The target, a DUF3024 domain-containing protein: MPAEIAPMTDTERWVVRQAVNERYGREVEIQDVETEIRLHIDDRELTLCPGFYWTDERGCHFVLSKTGDTRYRCMFFWRIRDRFATGREEYDDIGDCVTTLLKMQADEEARRLTGEDASGNA

The starting nanobody (VHH): QVKLQESGGGLVQPGESLTLSCAVSVRIDDILRLGWYRQAPGKQREMVASIVNFGVKLYLDSVKGRFTVSRDNTKNTVKLQMNSLKPEDTAIYYCNAEDKYGGRTYQYWGQGTQVTVSS

Predicted complex (target, then binder):
């Protein structure tokens, strides 16, 4: 593994766990993962970054990646063609990252329930 | 129906390597999760390595750094590179695909391939 990107810390894990558990009102299993991230648009190779991964009961997948010292990216998706970013490419605070991720997903889920995409969400 | 066929198992010595391959009957870029499970005699089946879409990989802690999962979309295959094999890696290894549509989760399994690590 490249030594440039340190593993997730216990504090980072705690922050993410608190935000996620608060959102769902229960304990959610958050898994440590490896993520392949194109750090720069011109990179020929992807960078292996530590990440947190979890799912919800409606089939949404959430990924939060550490892309550098106090640098984070995140996304959520239901299917290969419906990946969603949060509008900022990178965050310098994991709490801002996870909170924005959860808010953006909740807004998109609400749109899907009212916009006739309920069959693709379960 | 998605069909999965594993290959590459065998008998090896500790410290040696094997590459498992899984041929998938449908385009794998349309499948959200692909991976490998294993089951040793008398034990429950356990996840060894998975690829979730968008470059997310999960590994069983005991194989991290030794095993690498990958996909080849042009050949419609999933591979497991197993390095530094240990006797405790002995098991039947199964290819698995998981897909979600219509609000349901579908699981597909291969027949399994035996990996035996002995001195």

Numbering runs sequentially along each chain, not by an antibody scheme. The target site comprised a strand from Q31 to E36, neighboring strands bearing Y53, H61, V63, M75 and F77, and an arginine-rich loop from W78 to R83. The binder's CDR2 paired backbone to backbone with the first strand, G55 with target E36 and K57 with target E34. All structures and effects on binding described here were computed, not measured.

Each candidate was compared with its parent, the best design up to that point. Substitutions always refer to the binder.

Candidate 1 carried V52L+K100E. In CDR2, V52 had rested on target Y53 and F77; in CDR3, K100 had grazed target G59 and R79. With both applied, binding was predicted to strengthen, and this became the parent. L52 kept the Y53 contact, and the E100 backbone hydrogen-bonded to target R79. An acid may suit that basic loop, though neither substitution was tested alone.

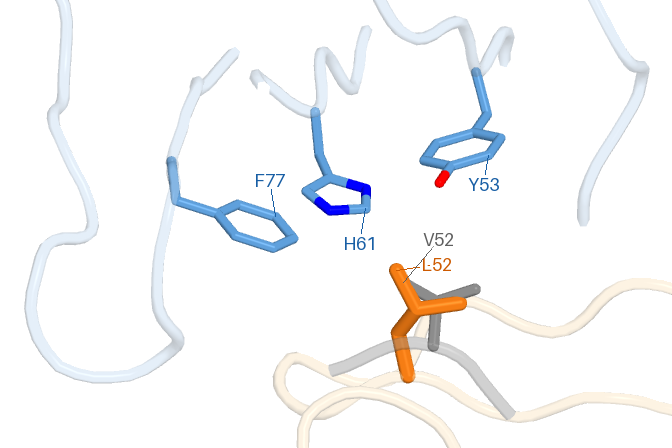
V52L near target Y53, H61 and F77, with the old side chain gray, the new one orange and target residues blue. These views use one predicted model apiece and draw its polar contacts as dashes; some don't hold up in repeat predictions, and the text doesn't count them.

Candidate 2 introduced L52Y, where leucine had leaned on target Y53. The model expected greatly diminished binding. Tyrosine only brushed that ring, and binder L32 and F54 lost target H61 and R83 respectively, suggesting that it was too bulky.

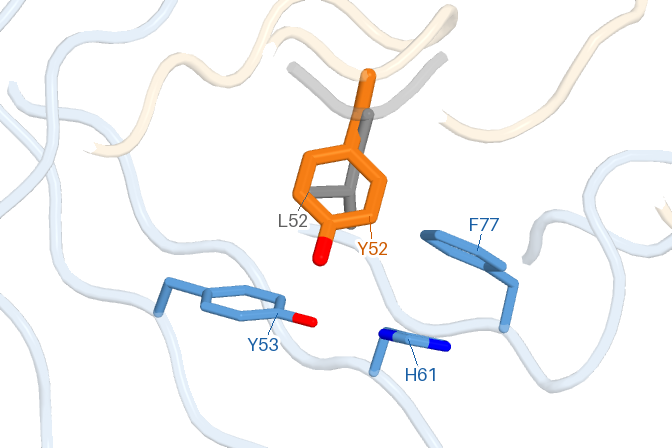
L52Y beside target Y53, H61 and F77.

Candidate 3 combined L32G+L58F. L32, in CDR1, had touched target H61 and F77, and L58, in CDR2, target Q31 and V33. The pair likely left complex formation about the same, so the parent stayed. In a shifted pose, F58 met target V33 and Y53, while G32 gave up both of leucine's contacts. Gains and losses may have canceled.

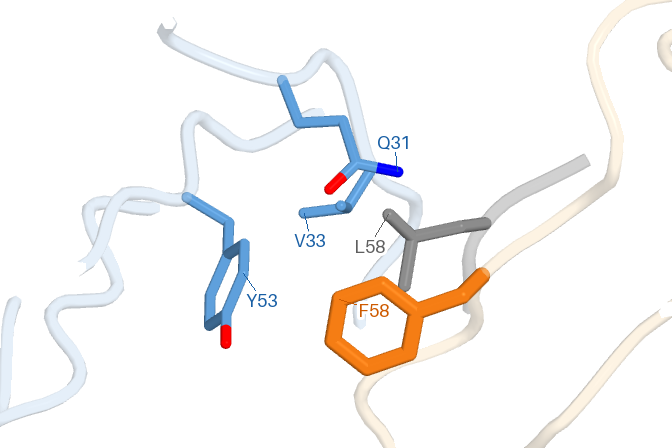
L58F with target Q31, V33 and Y53.

Candidate 4 carried F54H+L58S. F54 had nestled among target M75, F77, I80 and R83, and L58 against target Q31 and V33. Predicted binding persisted roughly unchanged, and neither substitution was kept. H54 lost target R83 but hydrogen-bonded to the target backbone at I80 and D82, while S58 bonded to target Q31. These polar contacts perhaps offset the lost packing.

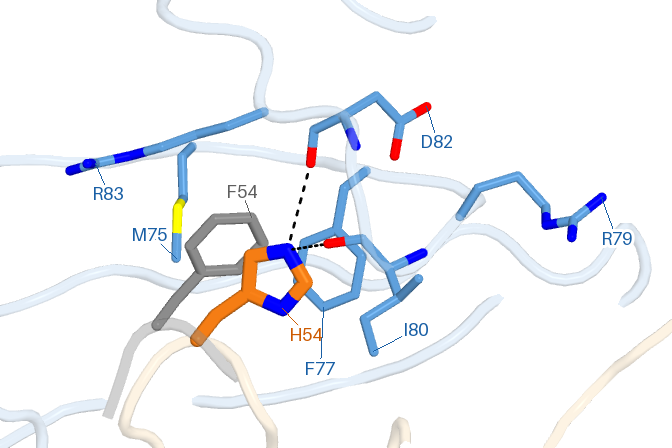
F54H among target M75, F77, I80 and D82.

Candidate 5 made L58N alone, again replacing the leucine on target Q31 and V33. The model expected far poorer binding. It could not place the binder reliably, so no contacts explain the result. Lost hydrophobic packing is plausible, although serine had been tolerated alongside F54H.

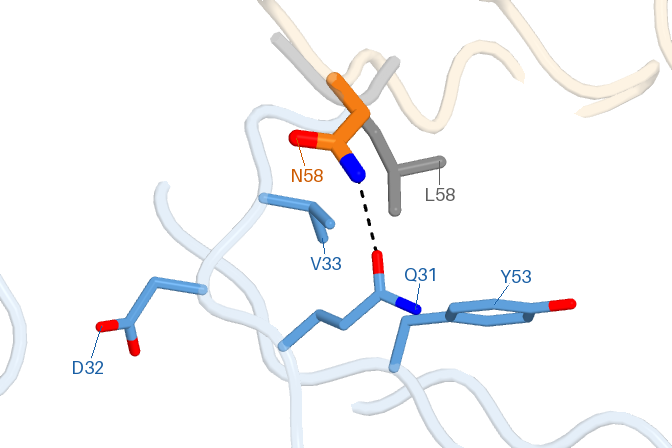
L58N near target Q31, V33 and Y53.

Candidate 6 carried R33N+Y59W. Binder R33 had hydrogen-bonded to target Y53, and Y59 had lain against target E34. The pair likely disfavored complex formation strongly. W59 spread along target Q31 to E34, but N33 made no stable contact, and binder L32 and N53 lost target H61 and I80. The added strand contacts apparently could not compensate.

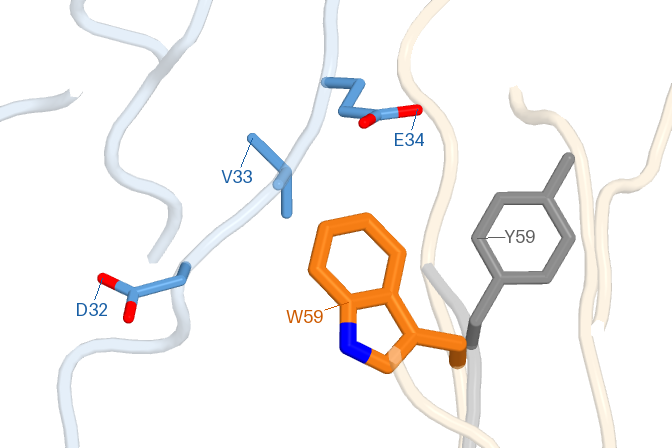
Y59W along target D32, V33 and E34.

Candidate 7 made L58F alone, at the leucine covering target Q31 and V33. Binding was predicted to tighten, and this became the parent. F58 retained both partners and reached target Y53, while binder V56 gained target T35. The larger nonpolar ring probably spanned this patch better.

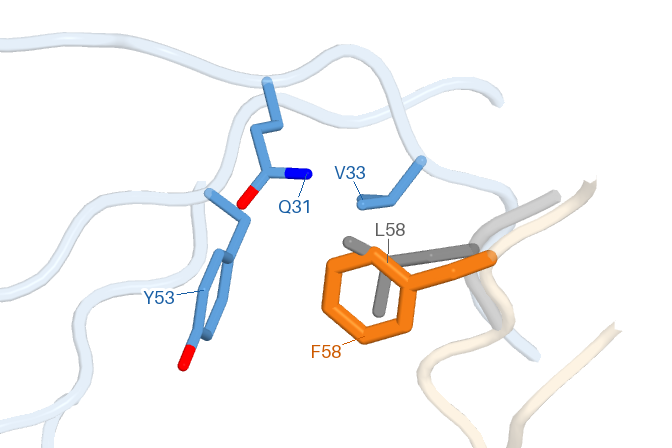
L58F beside target Q31, V33 and Y53.

Candidate 8 combined F54L+F58Y. F54 had contacted target M75, F77 and R83, and F58 target Q31, V33 and Y53. The model expected sharply diminished binding. L54 traded target R83 for I80, and Y58 merely skimmed the strand. Its hydroxyl may have fitted poorly, though losing the ring at 54 could also have mattered.

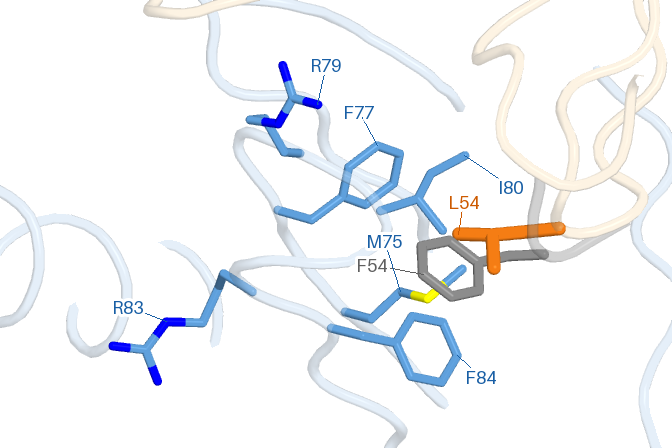
F54L among target M75, F77, I80 and R83.

Candidate 9 carried I51V+F58L. I51 had scarcely reached target E36, while F58 had bridged target Q31, V33 and Y53. These substitutions likely disfavored complex formation. V51 had no lasting contact, L58 fell short of target Y53, and V56 lost target T35, apparently undoing the gains of candidate 7.

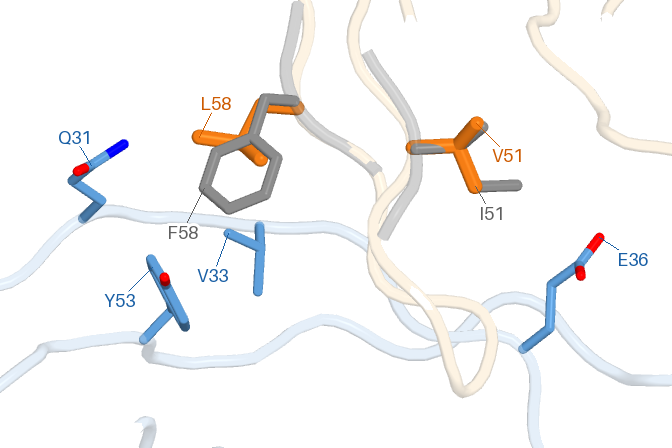
I51V+F58L near target Q31, V33, E36 and Y53.

Candidate 10 introduced L52I+V56T. L52 had sat against target Y53 and F77, and V56 against target V33, T35 and V63. With both applied, modelled binding weakened. I52 lost target F77; T56 hydrogen-bonded to target T35 but lost V63. The new bond seemingly did not repay the lost nonpolar contact.

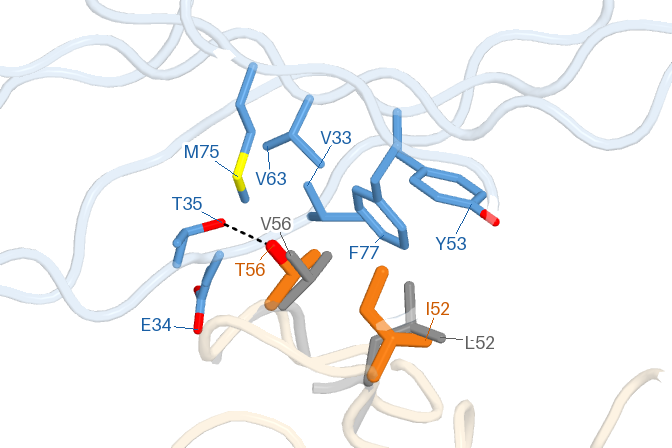
L52I+V56T with target V33, T35, Y53, V63 and F77.

Candidate 11 carried K57L+G103L. K57 had paired with the target E34 backbone and formed a salt bridge with target E36; G103 had no regular partner. The model expected improved binding, and this became the parent. L57 preserved the backbone bond, binder framework residue R71 took over the salt bridge, and L103 grazed target R79. That handover may have made the lysine's charge dispensable.

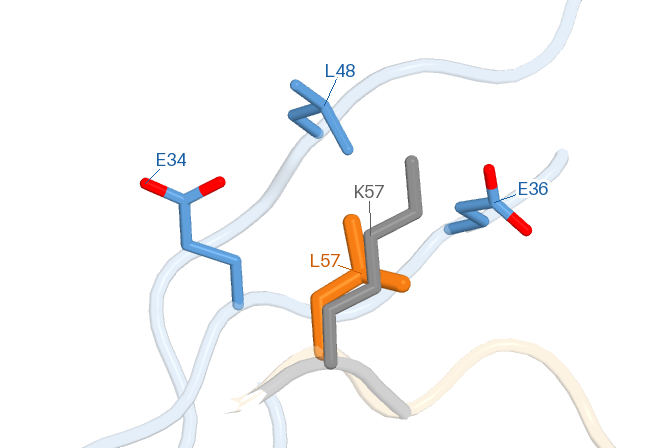
K57L beside target E34, E36 and L48.

Candidate 12 made L32F, where leucine now touched target I80. The substitution likely hindered complex formation. F32 lay against target H61 and F77 instead, an exchange that does not readily explain the decline.

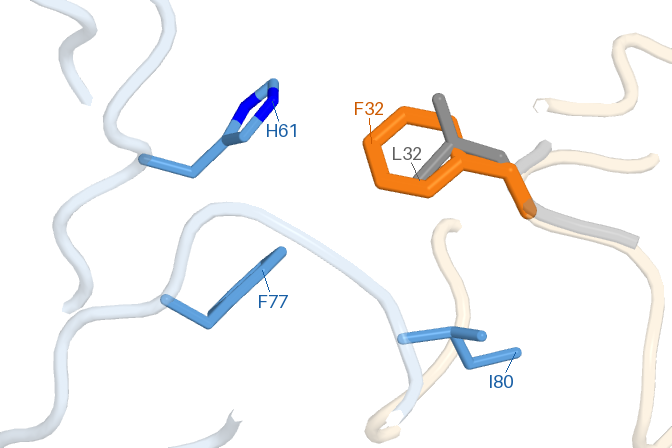
L32F near target H61, F77 and I80.

Candidate 13 combined D30M+F54D+F58Y+E100Y. D30 had brushed target I80, F54 and F58 had covered their patches around target F77 and V33, and E100 had formed a salt bridge with target R79. Predicted binding weakened severely. No reliable pose emerged; placing a charge among nonpolar residues and removing the salt bridge were both plausible costs.

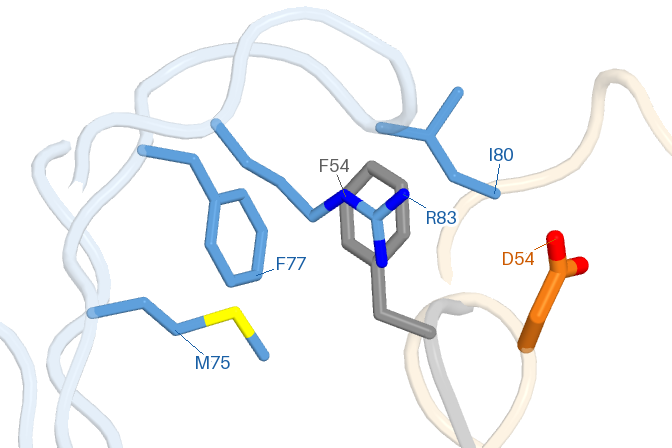
F54D among target M75, F77, I80 and R83.

Candidate 14 carried D29S+N53V+F54Y+Y101R. Binder N53 had touched target I80, as had D29 faintly; F54 had contacted target M75, F77, I80 and R83, and Y101 nothing consistently. The model expected stronger binding, and this became the parent. V53 added target F77, while Y54 kept most of the ring's contacts and hydrogen-bonded to the target I80 backbone. S29 and R101 gained nothing, so the CDR2 pair seemed the likelier cause, though it was not isolated.

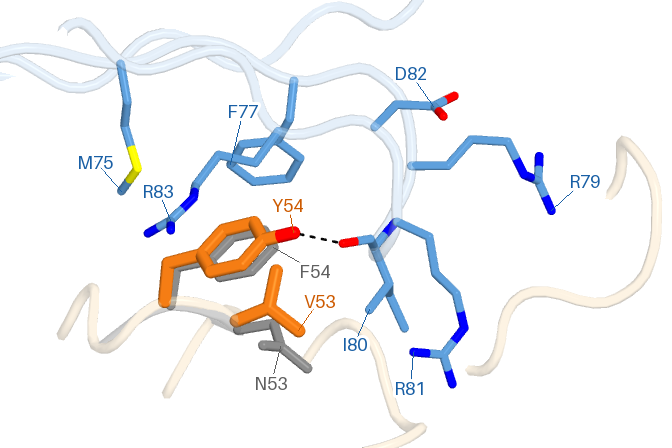
N53V+F54Y with target M75, F77, I80 and R83.

Candidate 15 introduced D30E+G55H+L57Q+Y59I. D30 had formed a salt bridge with target R81, while G55, L57 and Y59 had lined the target strand at E34 and E36. The set likely disfavored complex formation heavily. Both backbone bonds survived and H55 added contacts with target E36 and L46, but E30 lost the salt bridge, I59 disengaged, and binder F58 left its entire patch. Bulk at 55 may have displaced CDR2.

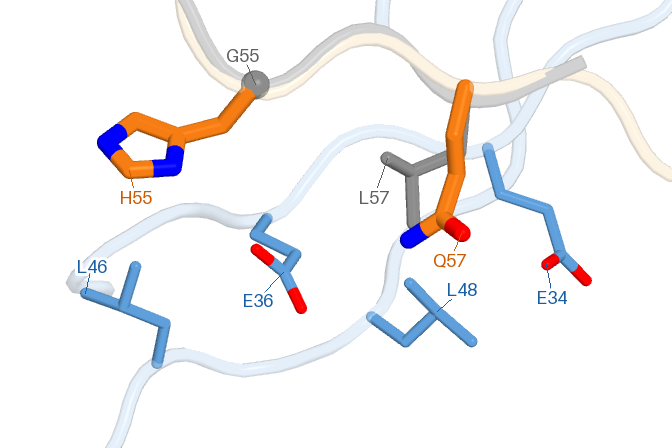
G55H+L57Q near target E34, E36, L46 and L48.

Candidate 16 carried V56R+Y59R. V56 had fitted among target V33, T35 and V63, and Y59 against target E34. With these applied, binding was predicted to fall steeply. The binder's placement was uncertain, but a long, charged side chain probably suited valine's small, largely nonpolar niche poorly.

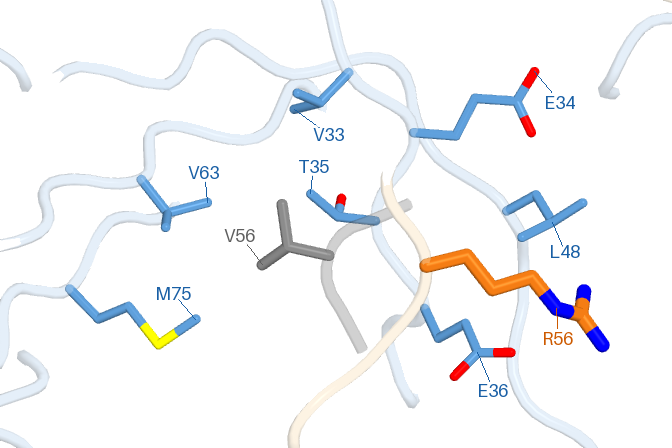
V56R laid onto the parent's pose, near target V33, T35 and V63.

Candidate 17 combined S29T+R33I+F58W+G102N. S29 and R33 had lightly touched target I80 and Y53 respectively, F58 had covered target Q31, V33 and Y53, and the G102 backbone had bonded to target R79. The model expected diminished binding. W58 hydrogen-bonded to target Q31 but lost Y53, I33 and N102 made no stable contact, and binder L52 and V56 lost target F77 and T35. Tryptophan may have been too large, though the causes could not be separated.

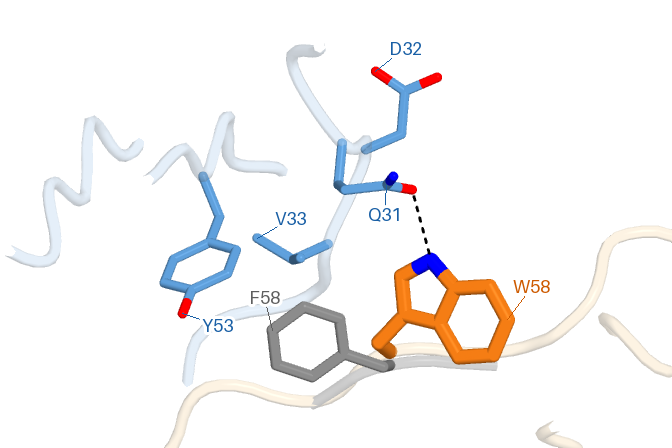
F58W beside target Q31, V33 and Y53.

The best design was candidate 14, predicted to bind far better than the start, with a confidently modelled interface. It carried D29S+V52L+N53V+F54Y+K57L+L58F+K100E+Y101R+G103L.

Its sequence: QVKLQESGGGLVQPGESLTLSCAVSVRISDILRLGWYRQAPGKQREMVASILVYGVLFYLDSVKGRFTVSRDNTKNTVKLQMNSLKPEDTAIYYCNAEDERGLRTYQYWGQGTQVTVSS

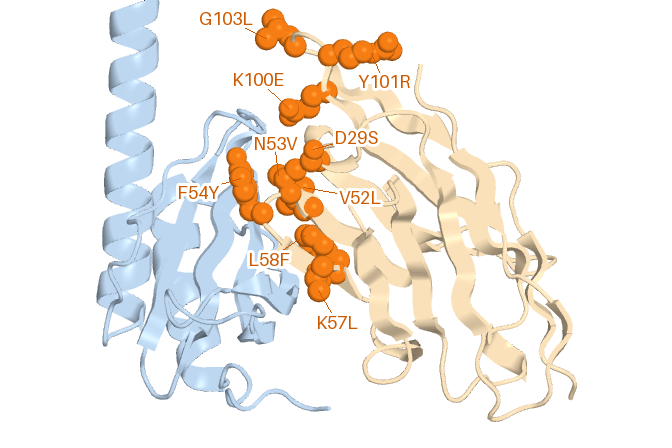
The final complex, with the target pale blue, the binder pale orange and side chains that differ from the start as orange spheres.

Against this target, the predictions favored a CDR2 that paired its backbone at 55 and 57 with target E36 and E34 and laid mostly nonpolar side chains across the sheet. That meant leucine at 52 on target Y53 and F77, valine at 53 on target F77 and I80, an aromatic ring at 54 on target M75 and F77, and valine at 56 on target V33 and V63. Phenylalanine at 58 was the only gain shown by a single substitution. Around this core, the favored design matched charges: binder D30 with target R81, E100 with target R79, and R71 with target E36.

The predictions argued directly against phenylalanine at binder position 32, tyrosine at 52 and asparagine at 58. Less certainly, because these came in combinations, they disfavored an acid at 54, bulk at 55, polar or charged residues at 56, and tyrosine or tryptophan at 58.